Side-chain swaps in a minibinder against a bacterial carrier domain

The starting design, a 93-residue minibinder, laid two helices across its target, a carrier domain-containing protein from an Anaerolineae bacterium.

Target sequence: MTEEAIYGRLRTFICQELLHRPNYPLEPETSLIAGGLIDSFSLVQIGFFVEDEFQVRIPDKDFNVENLDTLQAISHYVVKALHR

Starting binder: DEEAKEKLKELREKLALAFMRILRRHGVKGEEKKEFFKKAKEVIDEVLDEAEKKGIIEPEEIKEALKKKMRKKGGKDPKFIRYFLIAIKNFHP

Backbone model:
């Protein structure tokens, strides 16, 4: 699965399920949690989505803002996890 | 004030992670995992919103408020209540 496909599915989830605005113009580098666009519980919800959607496991230590605060960071994390 | 808001924001994140870890450690998966996390979010949001209005920022006072909410559930959702209380008991910010 390509990084672009992963990005698209993540973007759809975040805009529809977390923001409730399917057409929100979310940029790859937009700070989601630290920037206040979504709340800190969304960090865990994003992680659960990633595990379920892409069939990967996220270790407890990786549930953090450093890995999960932007579409770009999440997409990169998922690509790396799939190629292990 | 702004310092108090920032402390409660940090507490919210730490509580979310603490509960996530308890669910994973006890093998809660699938829809039950999502349901329990949603319930935890609702309780934590309610308690922290009240704490912010009252100027309460001490973790121990917030933990007691969370325990009080669980006692008010009156035996509804006993599995959720058990795991939530475990997360609160082991939570050290």
């Amino acid at each position: 699965m390509t990084e672009e496909a992963i990005y698209g599915r993540l973007r759809t989830f975040i805009c529809q399920e977390l923001l409730h605005r399917p057409n929100y113009p979310l940029e790859p580098e937009t700070s989601l949690i630290a920037g206040g666009l979504i709340d800190s519980f969304s960090l865990v919800q994003i992680g659960f989505f990633v595990e379920d959607e892409f069939q990967v496991r996220i270790p407890d230590k990786d549930f953090n803002v450093e890995n999960l605060d932007t579409l770009q960071a999440i997409s990169h994390y998922v690509v790396k996890a799939l190629h292990r | 004030d702004e310092e108090a808001k920032e402390k409660l924001k940090e507490l919210r994140e730490k509580l979310a992670l603490a509960f996530m870890r308890i669910l994973r450690r006890h093998g809660v998966k699938g829809e039950e995992k999502k349901e329990f996390f949603k319930k935890a979010k609702e309780v934590i949001d309610e308690v922290l919103d009240e704490a912010e209005k009252k100027g309460i920022i001490e973790p121990e006072e917030i933990k007691e408020a969370l325990k009080k909410k669980m006692r008010k559930k009156g035996g509804k959702d006993p599995k959720f209540i058990r795991y939530f209380l475990i997360a609160i008991k082991n939570f050290h910010p």

All structures were modelled, and all effects on binding were predicted from those models rather than measured.

The binder's R12 and A16 on helix 1, with F37, K41 and I44 on helix 2, surrounded target F41. Binder M20 lay against a hydrophobic patch formed by target V44, F48 and F63. Around it, binder R24 paired with target E51 and D60, and binder K33 and K34 with target D52. Each variant was compared with its parent, the best design up to then.

The first variant swapped M to R at position 20, K to R at 33 and F to V at 37. All three old residues touched target F48, and F37 also met F41, V44 and Q45. Predicted binding improved, making this the parent. R20 kept methionine's contacts and added salt bridges to target E51 and D60 and a hydrogen bond to the I58 backbone. Arginine probably suits this spot because its stem covers nonpolar surface while its tip reaches acids, though the swaps were not separated here.

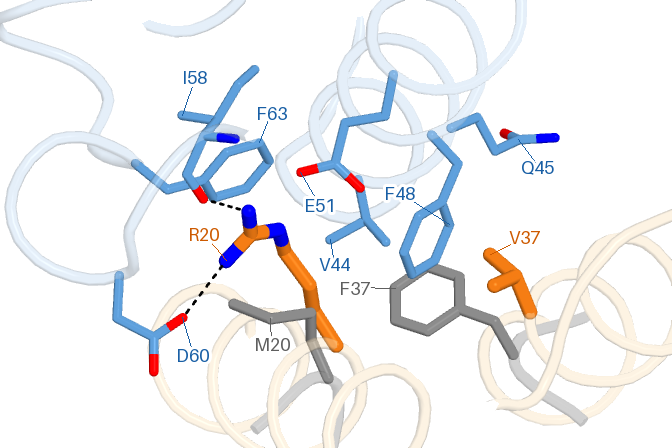
M to R at 20 and F to V at 37, old side chains gray and new orange, with target residues including F48, E51 and D60 in blue. In every panel, a dashed line is a polar contact in that particular model; the text follows the consensus of the predictions, so the two can differ.

Next came K to Y at position 9, L to A at 17 and R to K at 33. K9 grazed target I33 and A34, L17 rested on target F63, and R33 engaged target F48 and D52. The variant ranked worse. The binder sat differently, with none of the new residues in steady contact, so no single cause stood out.

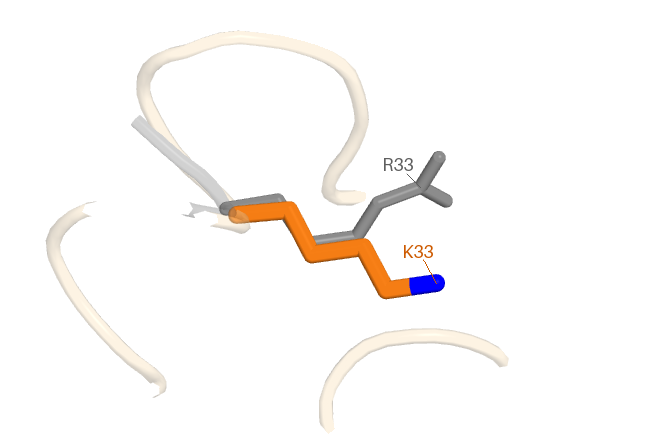
R to K at 33, with the old binder overlaid on the new pose.

On helix 2, K to R at position 41 replaced a lysine that paired with target D39 and leaned on F41. The predicted effect was positive, and the swap was kept. Arginine preserved both contacts and hydrogen-bonded to target S42 and Q45, plausibly because its broad head offers more donors.

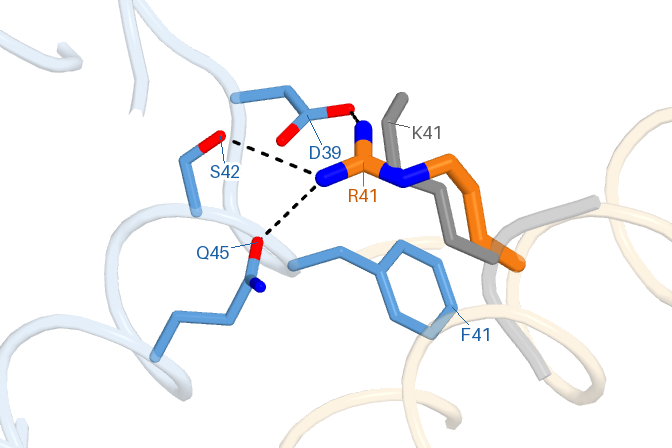
K to R at 41, beside target D39, F41, S42 and Q45.

Another variant combined A to V at position 16, R to W at 20 and R to T at 41. A16 sat against target S40 and F41, while the arginines between them bridged to target D39, E51 and D60. It scored far below the parent, and no reliable placement emerged. Losing both charges may have contributed, as may crowding at 16.

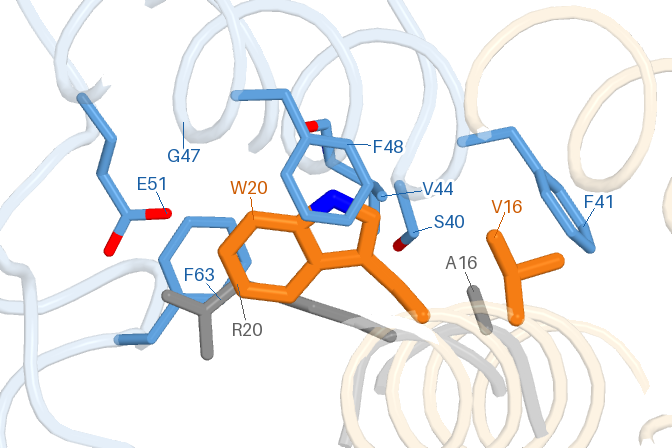
R to W at 20 and A to V at 16, overlaid on the earlier pose near target S40, F41, F48 and E51.

The swaps L to H at position 17, R to L at 20 and R to L at 33 changed residues covering target F63, F48 and the neighbouring acids. Predicted binding was greatly reduced. The binder could not be placed with confidence, which suggests that leucine's hydrophobicity is not enough on a patch rimmed with negative charge.

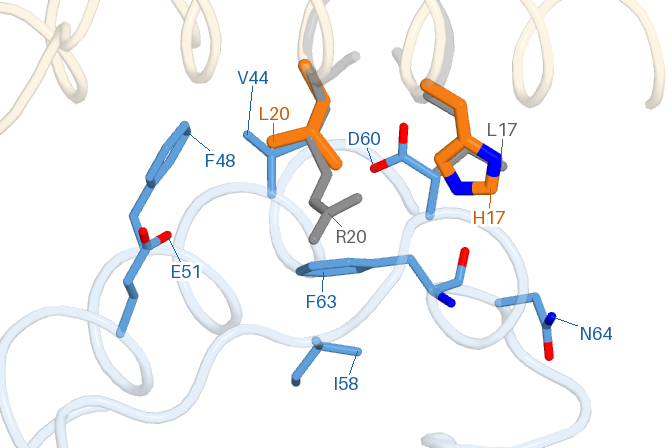
R to L at 20 and L to H at 17, near target F48, E51, D60 and F63.

V to A at position 37 shortened a helix 2 side chain lying on target Q45 and F48. This ranked far worse. Alanine only brushed target F41, Q45 and F48, probably leaving the middle of the interface underfilled.

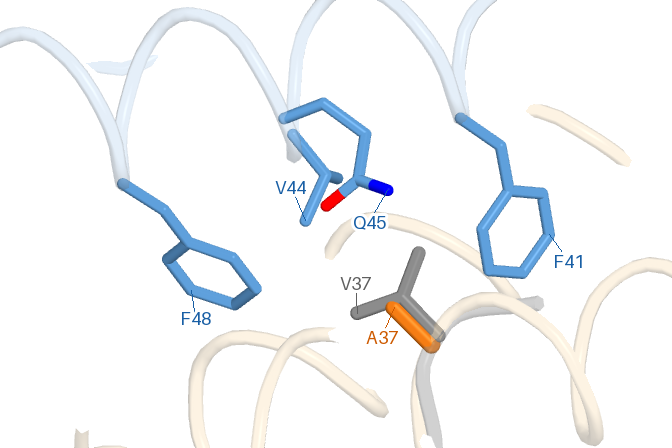
V to A at 37, with target F41, V44, Q45 and F48.

Next door, K to E at position 38 reversed the charge of a residue with no lasting target contact. The variant scored above the parent and replaced it. E38 hydrogen-bonded to target Q45, as did the backbone of binder K34. An acceptor for the glutamine amide likely helped seat helix 2.

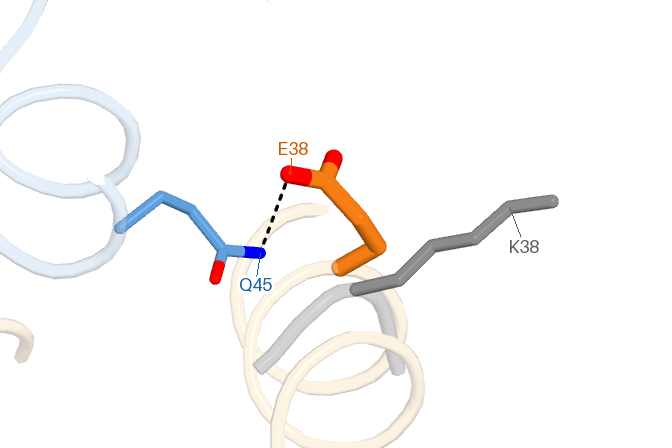
K to E at 38, with target Q45.

R to S at position 33 exchanged the arginine that lay on target F48 and paired with D52. The predicted effect was strongly negative. Serine made no steady contact, presumably being too short to reach either partner.

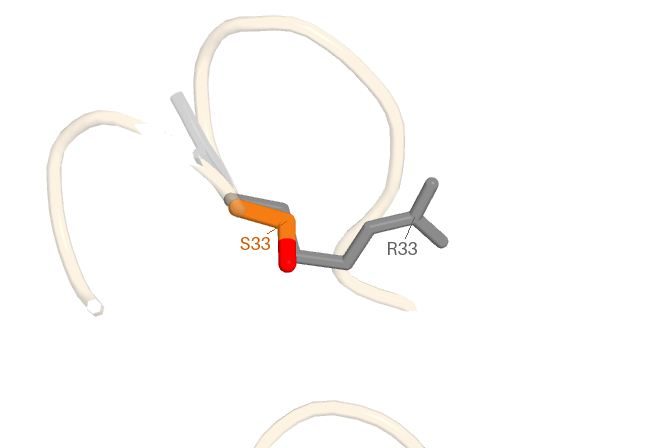
R to S at 33, with the old binder superposed on the new pose.

Then came L to D at position 17, R to E at 24 and K to L at 34. L17 touched target F63, R24 held target F48, E51, I58 and D60, and K34's backbone bonded to target Q45. The variant ranked far worse. The binder shifted, and all three positions disengaged. Repulsion between the new carboxylates and the target's acids is a reasonable guess.

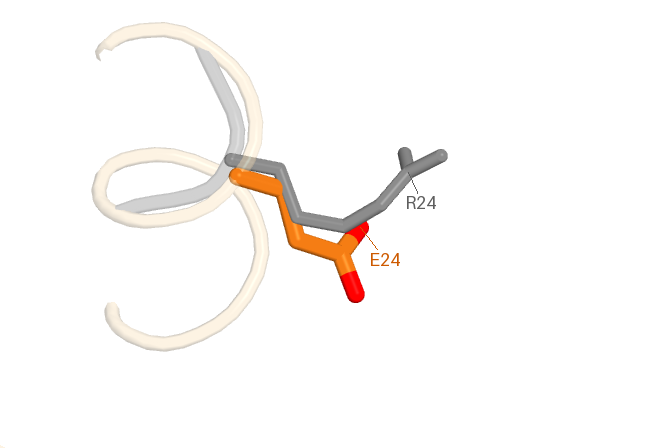
R to E at 24, with the old binder overlaid on the new pose.

On its own, L to V at position 17 trimmed the helix 1 residue resting on target F63. Predicted binding was essentially unchanged, and the parent stayed. Valine still reached that ring, so a smaller hydrophobic side chain apparently sufficed.

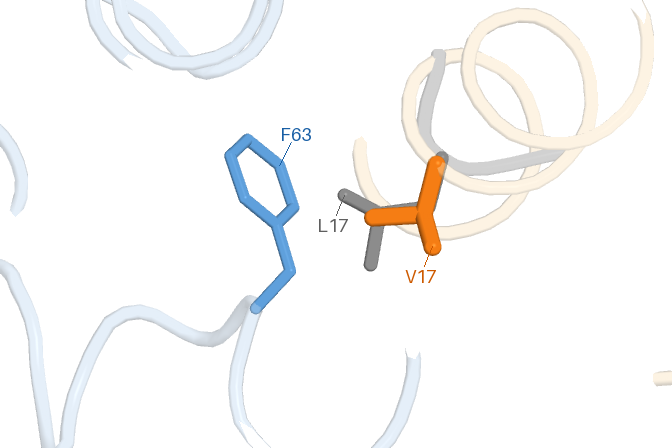
L to V at 17, with target F63.

V to R at position 37 put a charge where the parent's valine met target F41, V44, Q45 and F48. It scored far below the parent. Arginine retained only Q45, and binder K34, E38 and R41 lost hydrogen bonds to the target. A long, charged side chain seems to fit poorly in this mostly nonpolar site.

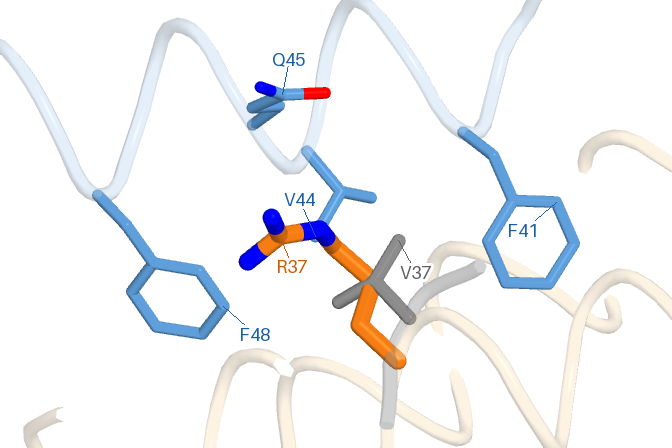
V to R at 37, among target F41, V44, Q45 and F48.

V to F at position 37 restored the starting residue amid those same neighbours. This swap was expected to reduce affinity sharply. Phenylalanine touched everything valine had, so its own contacts do not explain the drop. Binder K34 lost its backbone bond to target Q45, hinting that the ring's bulk nudged helix 2.

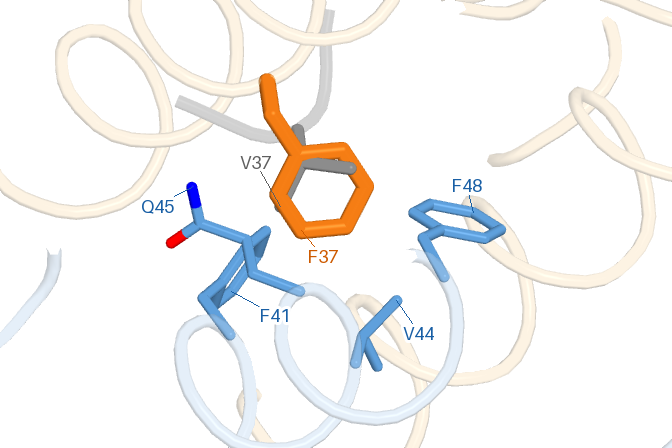
V to F at 37, among target F41, V44, Q45 and F48.

A further variant carried R to K at position 12, R to Q at 21 and F to D at 36. R12 paired with target D39 and touched F41, R21 lay against target D60, and F36 had no stable partner on the target. It ranked about level with the parent and was not kept. K12 and Q21 preserved the old contacts and D36 stayed out of the interface, which may explain the tolerance.

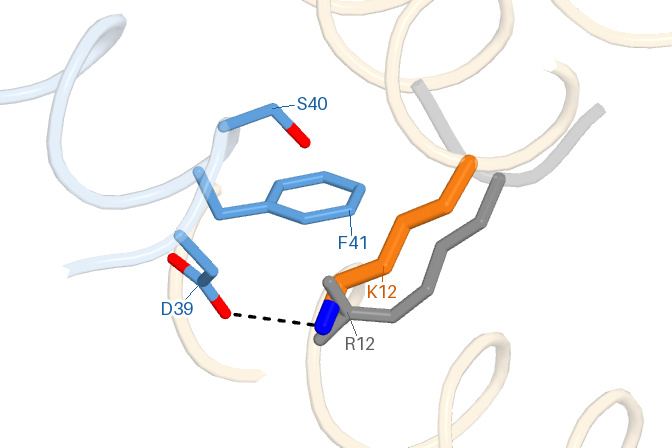
R to K at 12, near target D39, S40 and F41.

A to K at position 16 lengthened the helix 1 residue facing target S40 and F41. Predicted binding fell steeply. The binder adopted another pose, with K16 making no lasting contact, perhaps because the site lacked room for it.

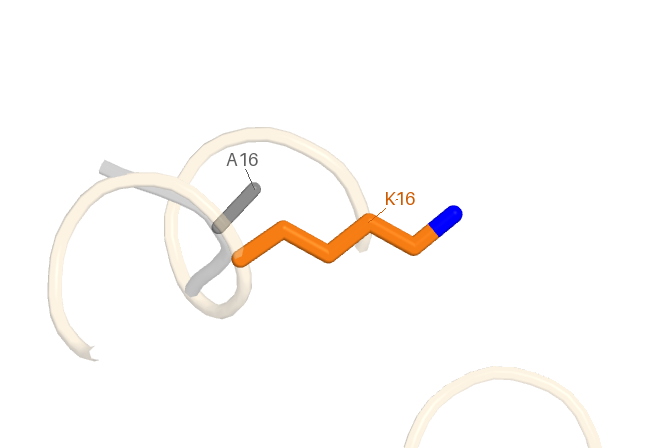
A to K at 16, with the old binder superposed on the new pose.

R to F at position 24, R to K at 33 and E to K at 38 came together. R24 had bridged to target E51 and D60, R33 to D52, and E38 had bonded to target Q45. The variant ranked far worse. F24 touched only target R57 and K38 lost its partner, whereas K33 kept arginine's contacts. That points toward 24 and 38 without isolating either.

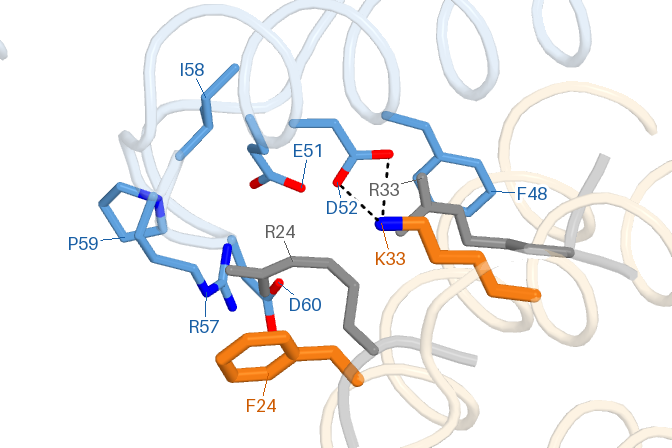
R to F at 24 and R to K at 33, near target F48, E51, D52, R57 and D60.

L to K at position 23 altered a helix 1 leucine in contact with target F48. The predicted effect was large and negative. The pose changed, and lysine found no steady partner, suggesting that this side of the ring prefers a nonpolar neighbour.

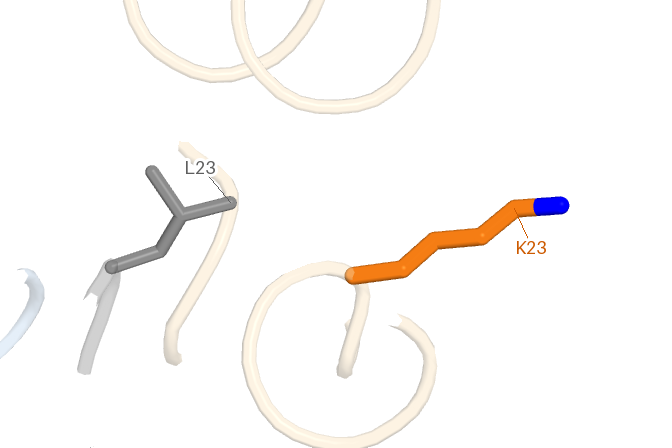
L to K at 23, with the old binder overlaid on the new pose.

A to I at position 16 placed a branched hydrophobic residue where alanine met target S40 and F41. It scored far below the parent. The binder again moved, leaving I16 without stable contact. Since lysine behaved similarly, size is a likelier cause than charge.

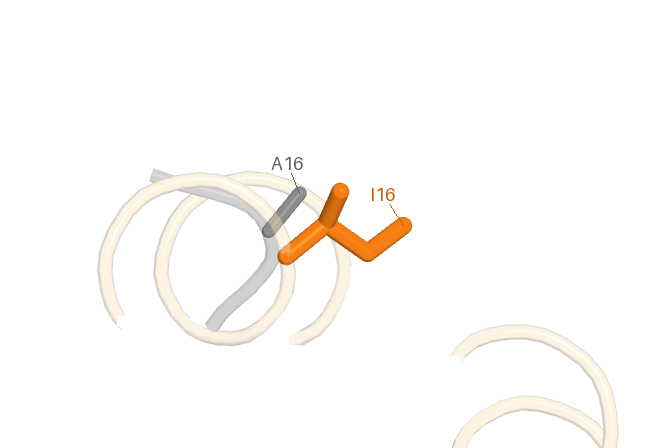
A to I at 16, with the old binder superposed on the new pose.

The best design carried M to R at position 20, K to R at 33, F to V at 37, K to E at 38 and K to R at 41. It ranked far better than the start, with a confidently predicted interface.

Final binder: DEEAKEKLKELREKLALAFRRILRRHGVKGEERKEFVEKAREVIDEVLDEAEKKGIIEPEEIKEALKKKMRKKGGKDPKFIRYFLIAIKNFHP

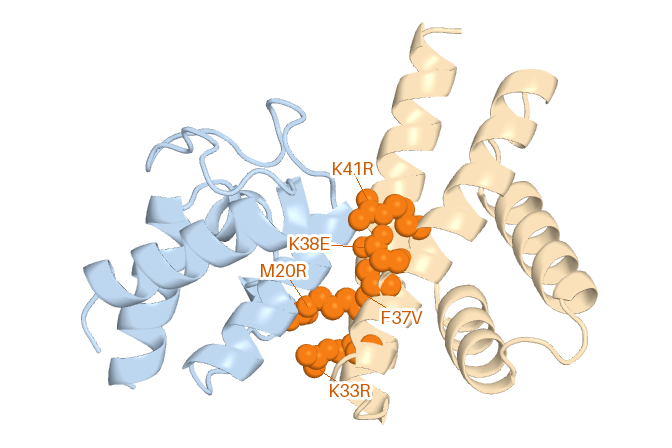
The final complex, target pale blue and binder pale orange, with side chains that differ from the start as orange spheres.

Against this target, the predictions favor a compact nonpolar centre ringed by long, basic side chains. On the binder, that means alanine at 16 beside target F41, valine at 37 between target F41 and F48, leucine at 23 on target F48, and leucine or valine at 17 on target F63. Arginines at 20, 24, 33 and 41 cover the target's aromatic rings while reaching its acids, and glutamate at 38 offers an acceptor to target Q45. Binder positions 12, 21 and 36 appear more forgiving. The predictions argue against bulk at 16, shrinking or enlarging 37, lysine at 23, and replacing those four arginines with short, hydrophobic or acidic residues, although most of those replacements were tried only alongside other swaps.